# Editing a helical minibinder against an alanine racemase N-terminal domain-containing protein

Target sequence: MPRQFTGLDADRIRANLDRIRNEIADAGRNPDEVEILAAVKYVPLDEVGTLRDAGLTLLGENRAQELEDKASRFPDFRWHFIGQLQSRKVKQILPYATLIHSVASESALSQLAKHAAPETEILLEVNVAGEADKAGIAPEELPRYLEQSPVKVVGLMTMPPFASDPEASRPHFARLRALADEHGLEHLSMGTSQDFAVAAAEGATIVRIGTTLYT

Starting binder: QKSEEDLLQEYKREELQEAQQERYDEMYDIQAMMHRGGVSEEEIQELEQEMEEVLEEYKRRVKEIEEKYKQ

Predicted starting complex, target first:
Amino acid sequence: MPRQFTGLDADRIRANLDRIRNEIADAGRNPDEVEILAAVKYVPLDEVGTLRDAGLTLLGENRAQELEDKASRFPDFRWHFIGQLQSRKVKQILPYATLIHSVASESALSQLAKHAAPETEILLEVNVAGEADKAGIAPEELPRYLEQSPVKVVGLMTMPPFASDPEASRPHFARLRALADEHGLEHLSMGTSQDFAVAAAEGATIVRIGTTLYT
Amino acid sequence: QKSEEDLLQEYKREELQEAQQERYDEMYDIQAMMHRGGVSEEEIQELEQEMEEVLEEYKRRVKEIEEKYKQ
């Protein structure tokens, strides 16, 4: 882990959260329609309590063991899994995550079929930009994944390529929204620290904020 | 239907994909921080050093994964 945030300041995080909500509003979106998920991959276990003090309620982890450790110690948060999903870790994740954003393989669906409760909900991760080295279902494969899913798919997730201008992400967010609309899906997990306002304007229902929240 | 060897190769691919995605995400985060307004030249140099550390950690993880599944 090349970066860890220590010495988190609840007042600073609260101020950053207010600023993020104001930026969503300035982009023309009601901030109450967008859940802010605090990404905690850089937050050590002993700093997670500060996030409660800052008023955060929804956290996301990228690794199964980190999720288990943090969620078992801090069960009062809602926990999502947002990292690359190894199929053999699905069973470990299910007791702690109320939503998995990153389902993108048949092996993961097979593990969900075996281990998930019938009421389990997931997002499918879609590679809308077509990046060769990136996770996510190719858009043309999405109907097959929807048909084969053993659990309810409630939405889609994506992460477009980095760009210095957040507006460069807009076409990718619009495409994810169009895919979700085509299949009658309501939830869109898209937008991160630099492009969350653009994502919100394009219909994001969950934005995943890390560094900007803590600094 | 999958043999034990097939399952182990699938696990290896998934671990390599995780390492690759985490490298990608960490690089994304560093690039985002470098493009914030008000970032000093000293801060940029520190972020560039972090990028090198991300690449070295990625190489180390790949080597460990390859060794873990070596048969």

All structures and binding effects described here are computed predictions, not measurements.

## 1. Y11W/Q17Y/D25W/Y28F

On the binder's first helix, Y11 rests against target R88, Q17 hydrogen-bonds to Q84, and D25 only grazes K41, N62 and M159. Binder Y28 lies against target M159, P161 and F162 and hydrogen-bonds to T192.

Together the edits are predicted to strengthen binding, and this variant becomes the working design. The pose shifts: W11 stays on target R88, Y17 covers Q84, K134 and A135, and F28 meets P161, F162 and Q194. W25 reaches target A39, K41, I82, M159 and R208. Filling that space with a large ring plausibly helps, but no single edit can take the credit.

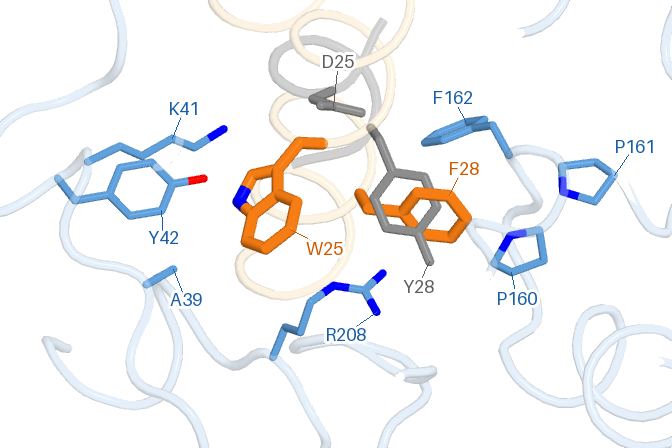
Y28F and D25W near target A39, K41 and F162, with old side chains gray, new ones orange and target residues blue. Only one of the repeated predictions is pictured each time, with dashes for its possible hydrogen bonds; some don't hold up in repeat predictions, and the text doesn't count them.

## 2. F28L

Binder F28 sits against target P161, F162 and Q194. Leucine is computed to be favorable here and is carried forward. It contacts target F162 and T192, while binder Y24 settles against M159 and F162 and hydrogen-bonds to the P160 backbone. A smaller hydrophobic side chain may let the helix fit this loop better.

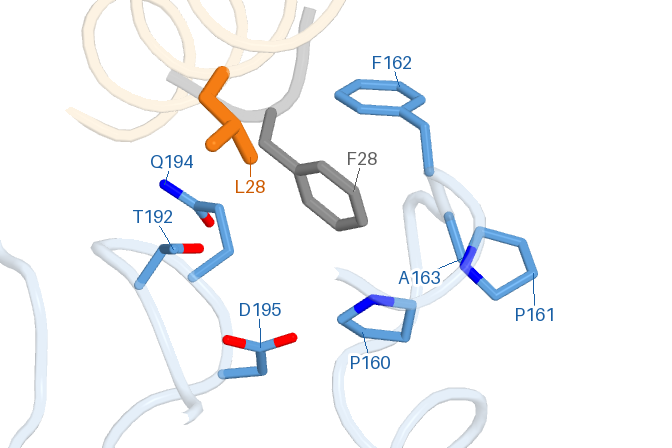
F28L beside target P161, F162, T192 and Q194.

## 3. G37P

G37, in the binder's loop, makes no lasting contact with the target. Predicted binding is essentially unchanged, so glycine stays. Proline makes no lasting contact either, and stiffening the loop seems to offer nothing.

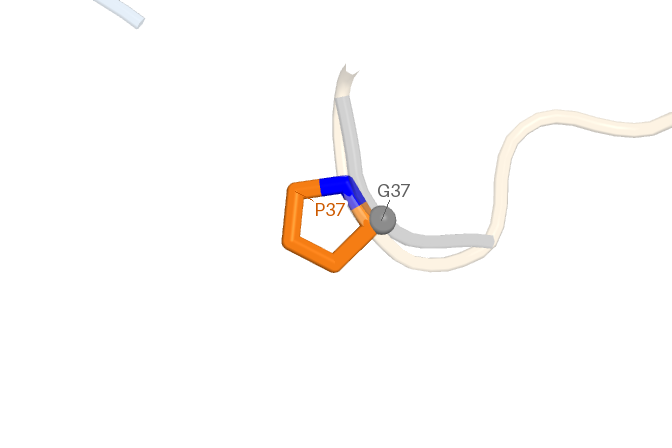
G37P, with no target residue near enough to draw.

## 4. E15W

Binder E15 forms a salt bridge with target R88. The edit is predicted to weaken binding and is dropped. Tryptophan lies against target Q86 instead, which apparently does not repay the lost charge pairing.

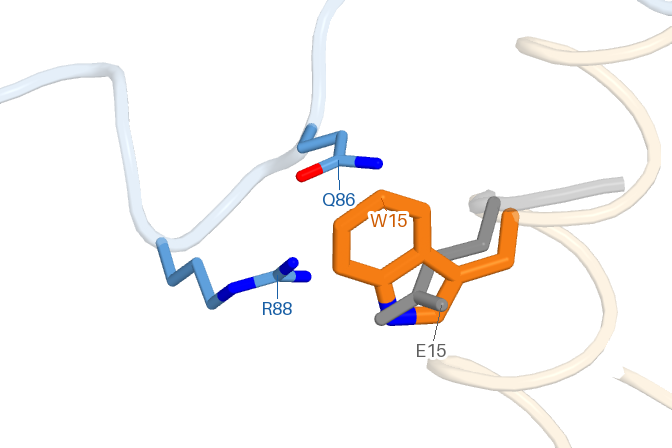
E15W beside target Q86 and R88.

## 5. D29E

Binder D29 pairs with target R3, touches Y42 and hydrogen-bonds to T211. The model finds the variant about as likely to bind, and D29 remains. The longer glutamate gives up R3 but adds contact with target G210 and hydrogen bonding to the T211 backbone, perhaps an even trade.

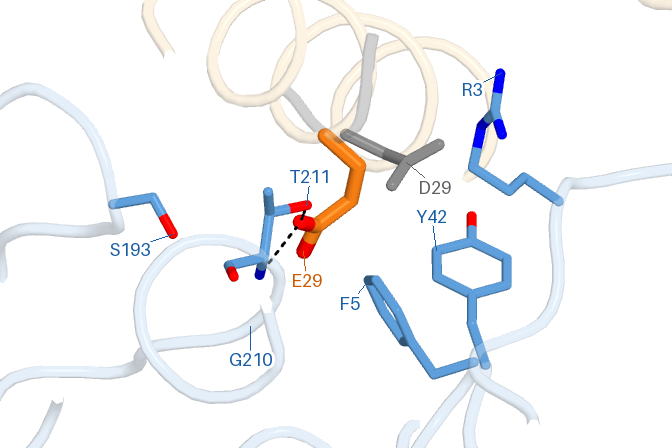
D29E among target R3, Y42, G210 and T211.

## 6. E14D/E18Y/H35Y/E50H

Binder E14 lies against target Q86 and hydrogen-bonds to both the side chain and backbone of S87. E18 and H35 hydrogen-bond to target Q86 and Q194, respectively, and E50, on the second helix, pairs with R3.

The set is predicted to destabilize the complex and is not kept. D14 loses target S87, H50 loses R3, Y18 turns to R63, and Y35 hydrogen-bonds to the S164 backbone. Aspartate may be too short to reach S87, though the edits cannot be separated.

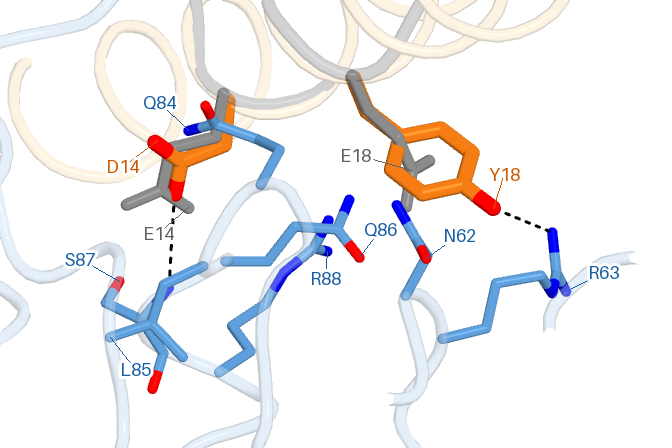
E14D and E18Y near target R63, Q84, Q86 and S87.

## 7. R36E

R36, in the binder's loop, just brushes target T215. Reversing its charge is computed to be unfavorable, so arginine stays. Glutamate is equally peripheral, and although binder M33 loses target T211, the contacts offer no clear explanation.

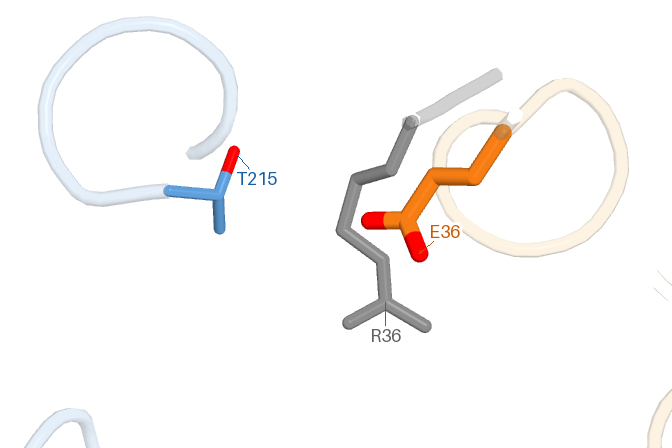
R36E near target T215.

## 8. Q21N/Y24G/E26L/L28Q

Binder Q21 touches target G83 and M159 and hydrogen-bonds to the Q84 backbone. Y24 and L28 both lean on target F162, and E26 makes a backbone hydrogen bond with Y42.

This variant is far less likely to bind, by the model, and is discarded. N21 hardly reaches the target and G24 loses contact, while L26 rests on target Y42 and Q28 keeps only a hydrogen bond to T192. Stripping the packing around M159 and F162 is a likely cause, and glycine may also loosen the helix.

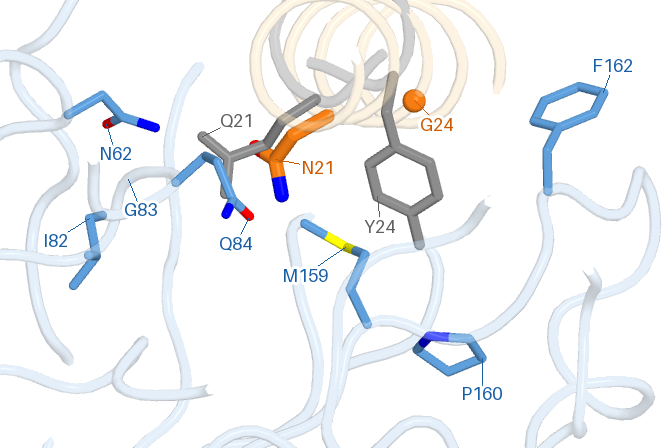
Q21N and Y24G facing target Q84, M159, P160 and F162.

## 9. L28A

Binder L28 spans target F162 and T192. Trimming it is predicted to weaken binding, and leucine is retained. Alanine still touches F162 but no longer T192. Given leucine's advantage over phenylalanine too, the site seems to prefer a medium-sized hydrophobic group.

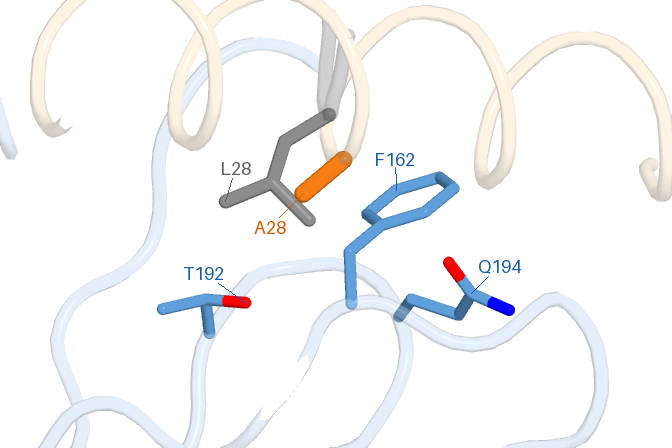
L28A beside target F162, T192 and Q194.

## 10. Q20D/Y24T/E26D/M33L

Binder Q20 hydrogen-bonds to the backbone of target D133, Y24 covers M159 and F162, E26 bonds with Y42, and M33 touches R3 and T211.

The computed effect is roughly neutral, and the working design stands. T24 keeps only target M159 and L33 only T211, but D20 forms a salt bridge with K134, and D26 pairs with R3 and K41. These charge pairs may offset the lost packing.

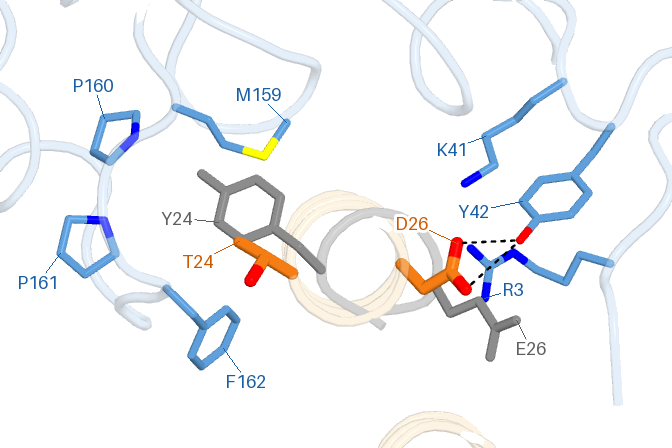
Y24T and E26D near target R3, K41, Y42 and M159.

## 11. E10I

Binder E10 hydrogen-bonds to target S107. Isoleucine makes little difference to predicted binding and is not adopted. It only skims target S87 and S107, suggesting that this hydrogen bond at the edge of the interface contributes little.

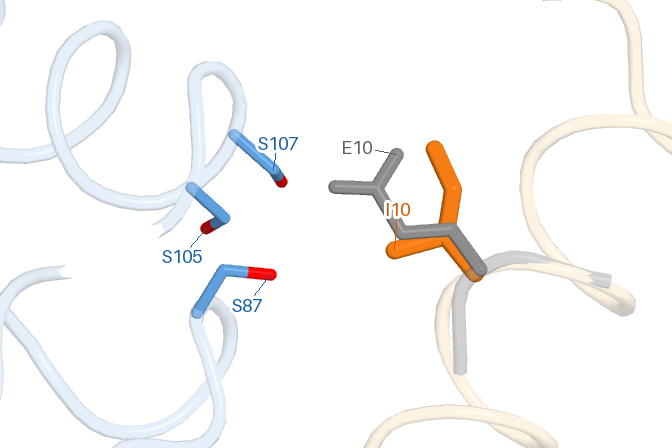
E10I near target S87, S105 and S107.

## 12. L28S/D29T/L47M/E50F

Binder L28 contacts target F162 and T192, and D29 engages R3, Y42 and T211. On the second helix, L47 grazes target R3 and E50 pairs with it.

The combination is computed to be unfavorable and is set aside. S28 and T29 make only glancing contacts, M47 makes no lasting one, and F50 lies on target M1. The result echoes L28A, though the losses at binder position 29 could matter too.

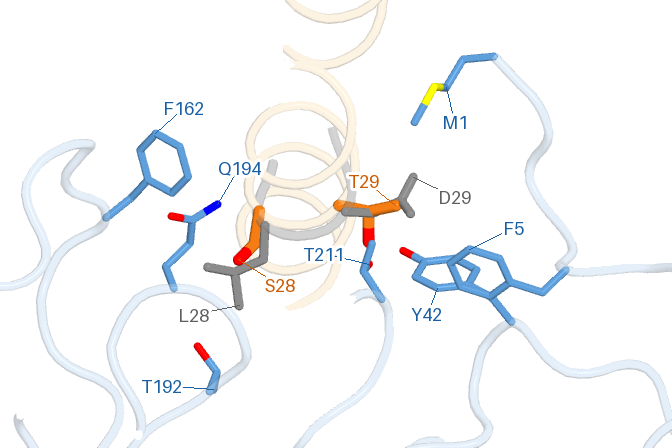
D29T and L28S near target Y42, F162, T192 and T211.

## 13. E15A/E26K/D29E/E50D

Binder E15 pairs with target R88, E26 bonds with Y42, and D29 and E50 both pair with R3.

By the model, the variant is less likely to bind, so none of these edits is kept. A15 and D50 scarcely touch the target, K26 meets target P2, and E29 holds Y42 and T211. Since D29E alone is neutral, suspicion falls on the lost R88 bridge or on leaving R3 without either acidic partner.

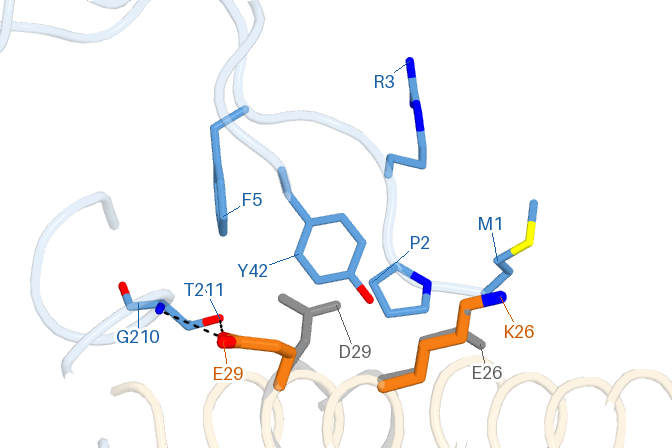
D29E and E26K near target P2, R3, Y42 and T211.

## 14. E22A

Binder E22 makes a salt bridge with target R63. Removing the charge is predicted to destabilize the complex, and glutamate stays. Alanine merely grazes target K41, so the lost pairing is the simplest explanation.

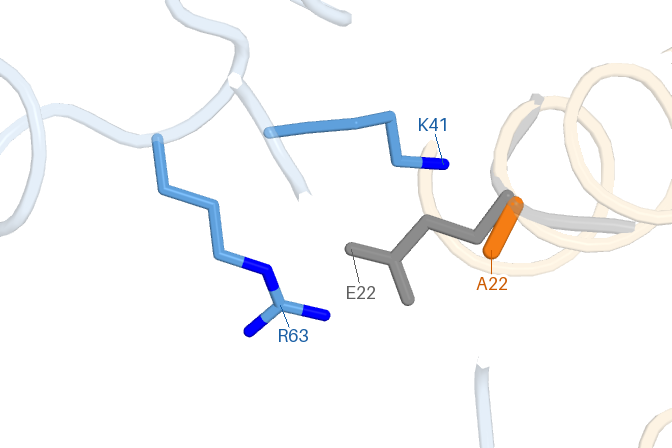
E22A near target K41 and R63.

## 15. E14A/Y17K/Q20Y/R36K

Binder E14 hydrogen-bonds to target S87, Y17 covers Q84, K134 and A135, Q20 bonds to the D133 backbone, and R36 brushes T215.

These edits are predicted to weaken binding greatly and are rejected. The model cannot place the binder reliably, so there are no new contacts to read. Alanine lacks the carboxylate that held target S87, and lysine could be repelled by K134, but neither effect is isolated.

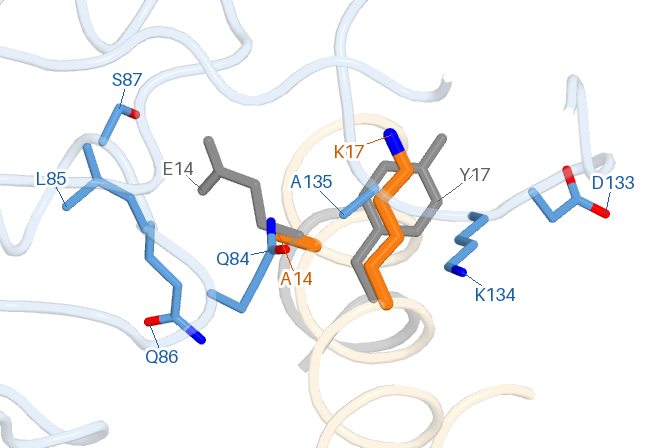
Y17K and E14A with target Q84, Q86, S87 and K134.

## 16. E50W

Binder E50 reaches from the second helix to pair with target R3. Predicted binding holds about level, and the working design is unchanged. Tryptophan lies against target R3 and F5, where its broad ring may make up for the salt bridge.

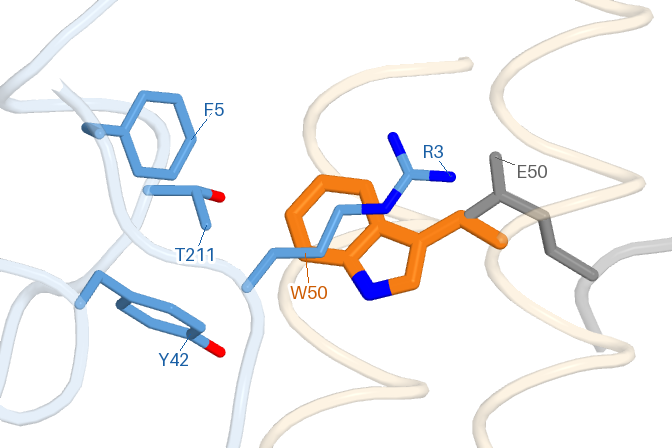
E50W near target R3 and F5.

## 17. E15R/E18Q/M27S/D29N

Binder E15 and D29 pair with target R88 and R3, respectively. E18 hydrogen-bonds to target Q86, and M27 touches F162.

The model rates the set as unfavorable, and it goes no further. Q18 and S27 preserve their predecessors' contacts, and N29 keeps target Y42 and T211, but both salt bridges disappear. Arginine at binder position 15 may also be repelled by target R88.

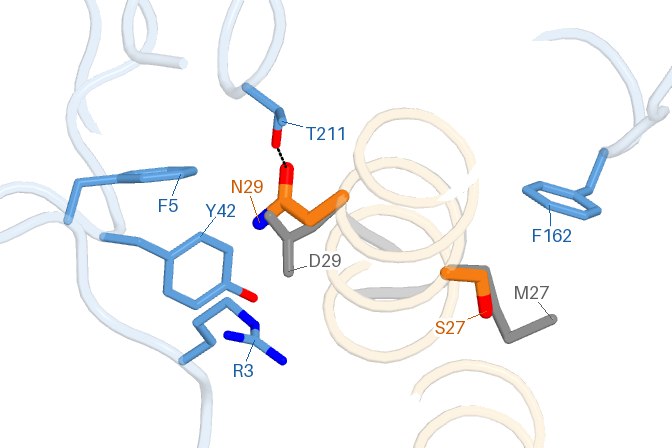
D29N and M27S near target R3, Y42, F162 and T211.

## 18. E14R

Binder E14 sits against target Q86 and hydrogen-bonds to the side chain and backbone of S87. This single edit makes binding far less likely, by the model, and is discarded. No reliable pose emerges. Arginine probably fails because it cannot accept those hydrogen bonds and brings bulk and positive charge close to target R88.

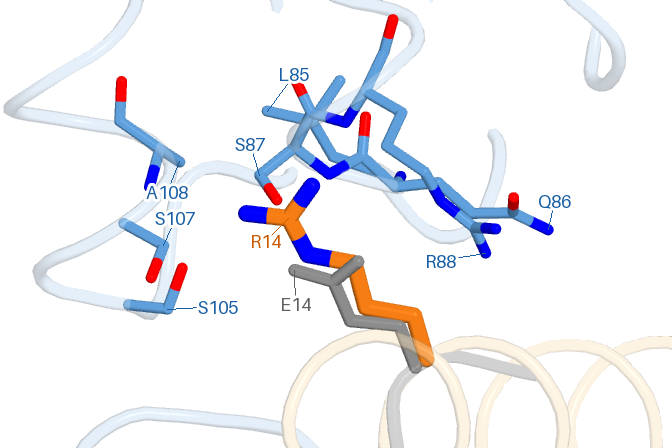
E14R laid onto the working design's pose, near target Q86, S87 and R88.

## What the predictions favor

The best design overall is variant 2, which carries Y11W/Q17Y/D25W/Y28L. It has a confidently modelled interface and is predicted to bind far better than the starting binder.

Final binder: QKSEEDLLQEWKREELYEAQQERYWEMLDIQAMMHRGGVSEEEIQELEQEMEEVLEEYKRRVKEIEEKYKQ

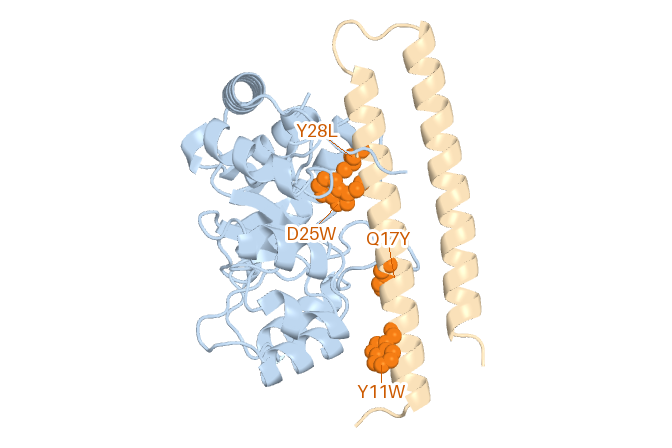
The final complex, with the target pale blue, the binder pale orange and side chains that differ from the start as orange spheres.

The predictions favor one long helix carrying both acidic and hydrophobic side chains. Glutamate is preferred at binder position 14, against target S87, and at 15 and 22, opposite R88 and R63. Position 28 does best with leucine against target F162 and T192. W11, Y17 and W25 are favored as part of a group, with W25 filling the space by target A39, K41 and I82.

Binder position 29 accepts either acid near target Y42 and T211, while 10, 37 and 50 tolerate isoleucine, proline and tryptophan, respectively. The changes to avoid are removing or reversing the charge at 14, 15 or 22, shrinking L28, stripping the packing of Q21, Y24 and L28 together, and, for reasons that remain unclear, putting glutamate at 36.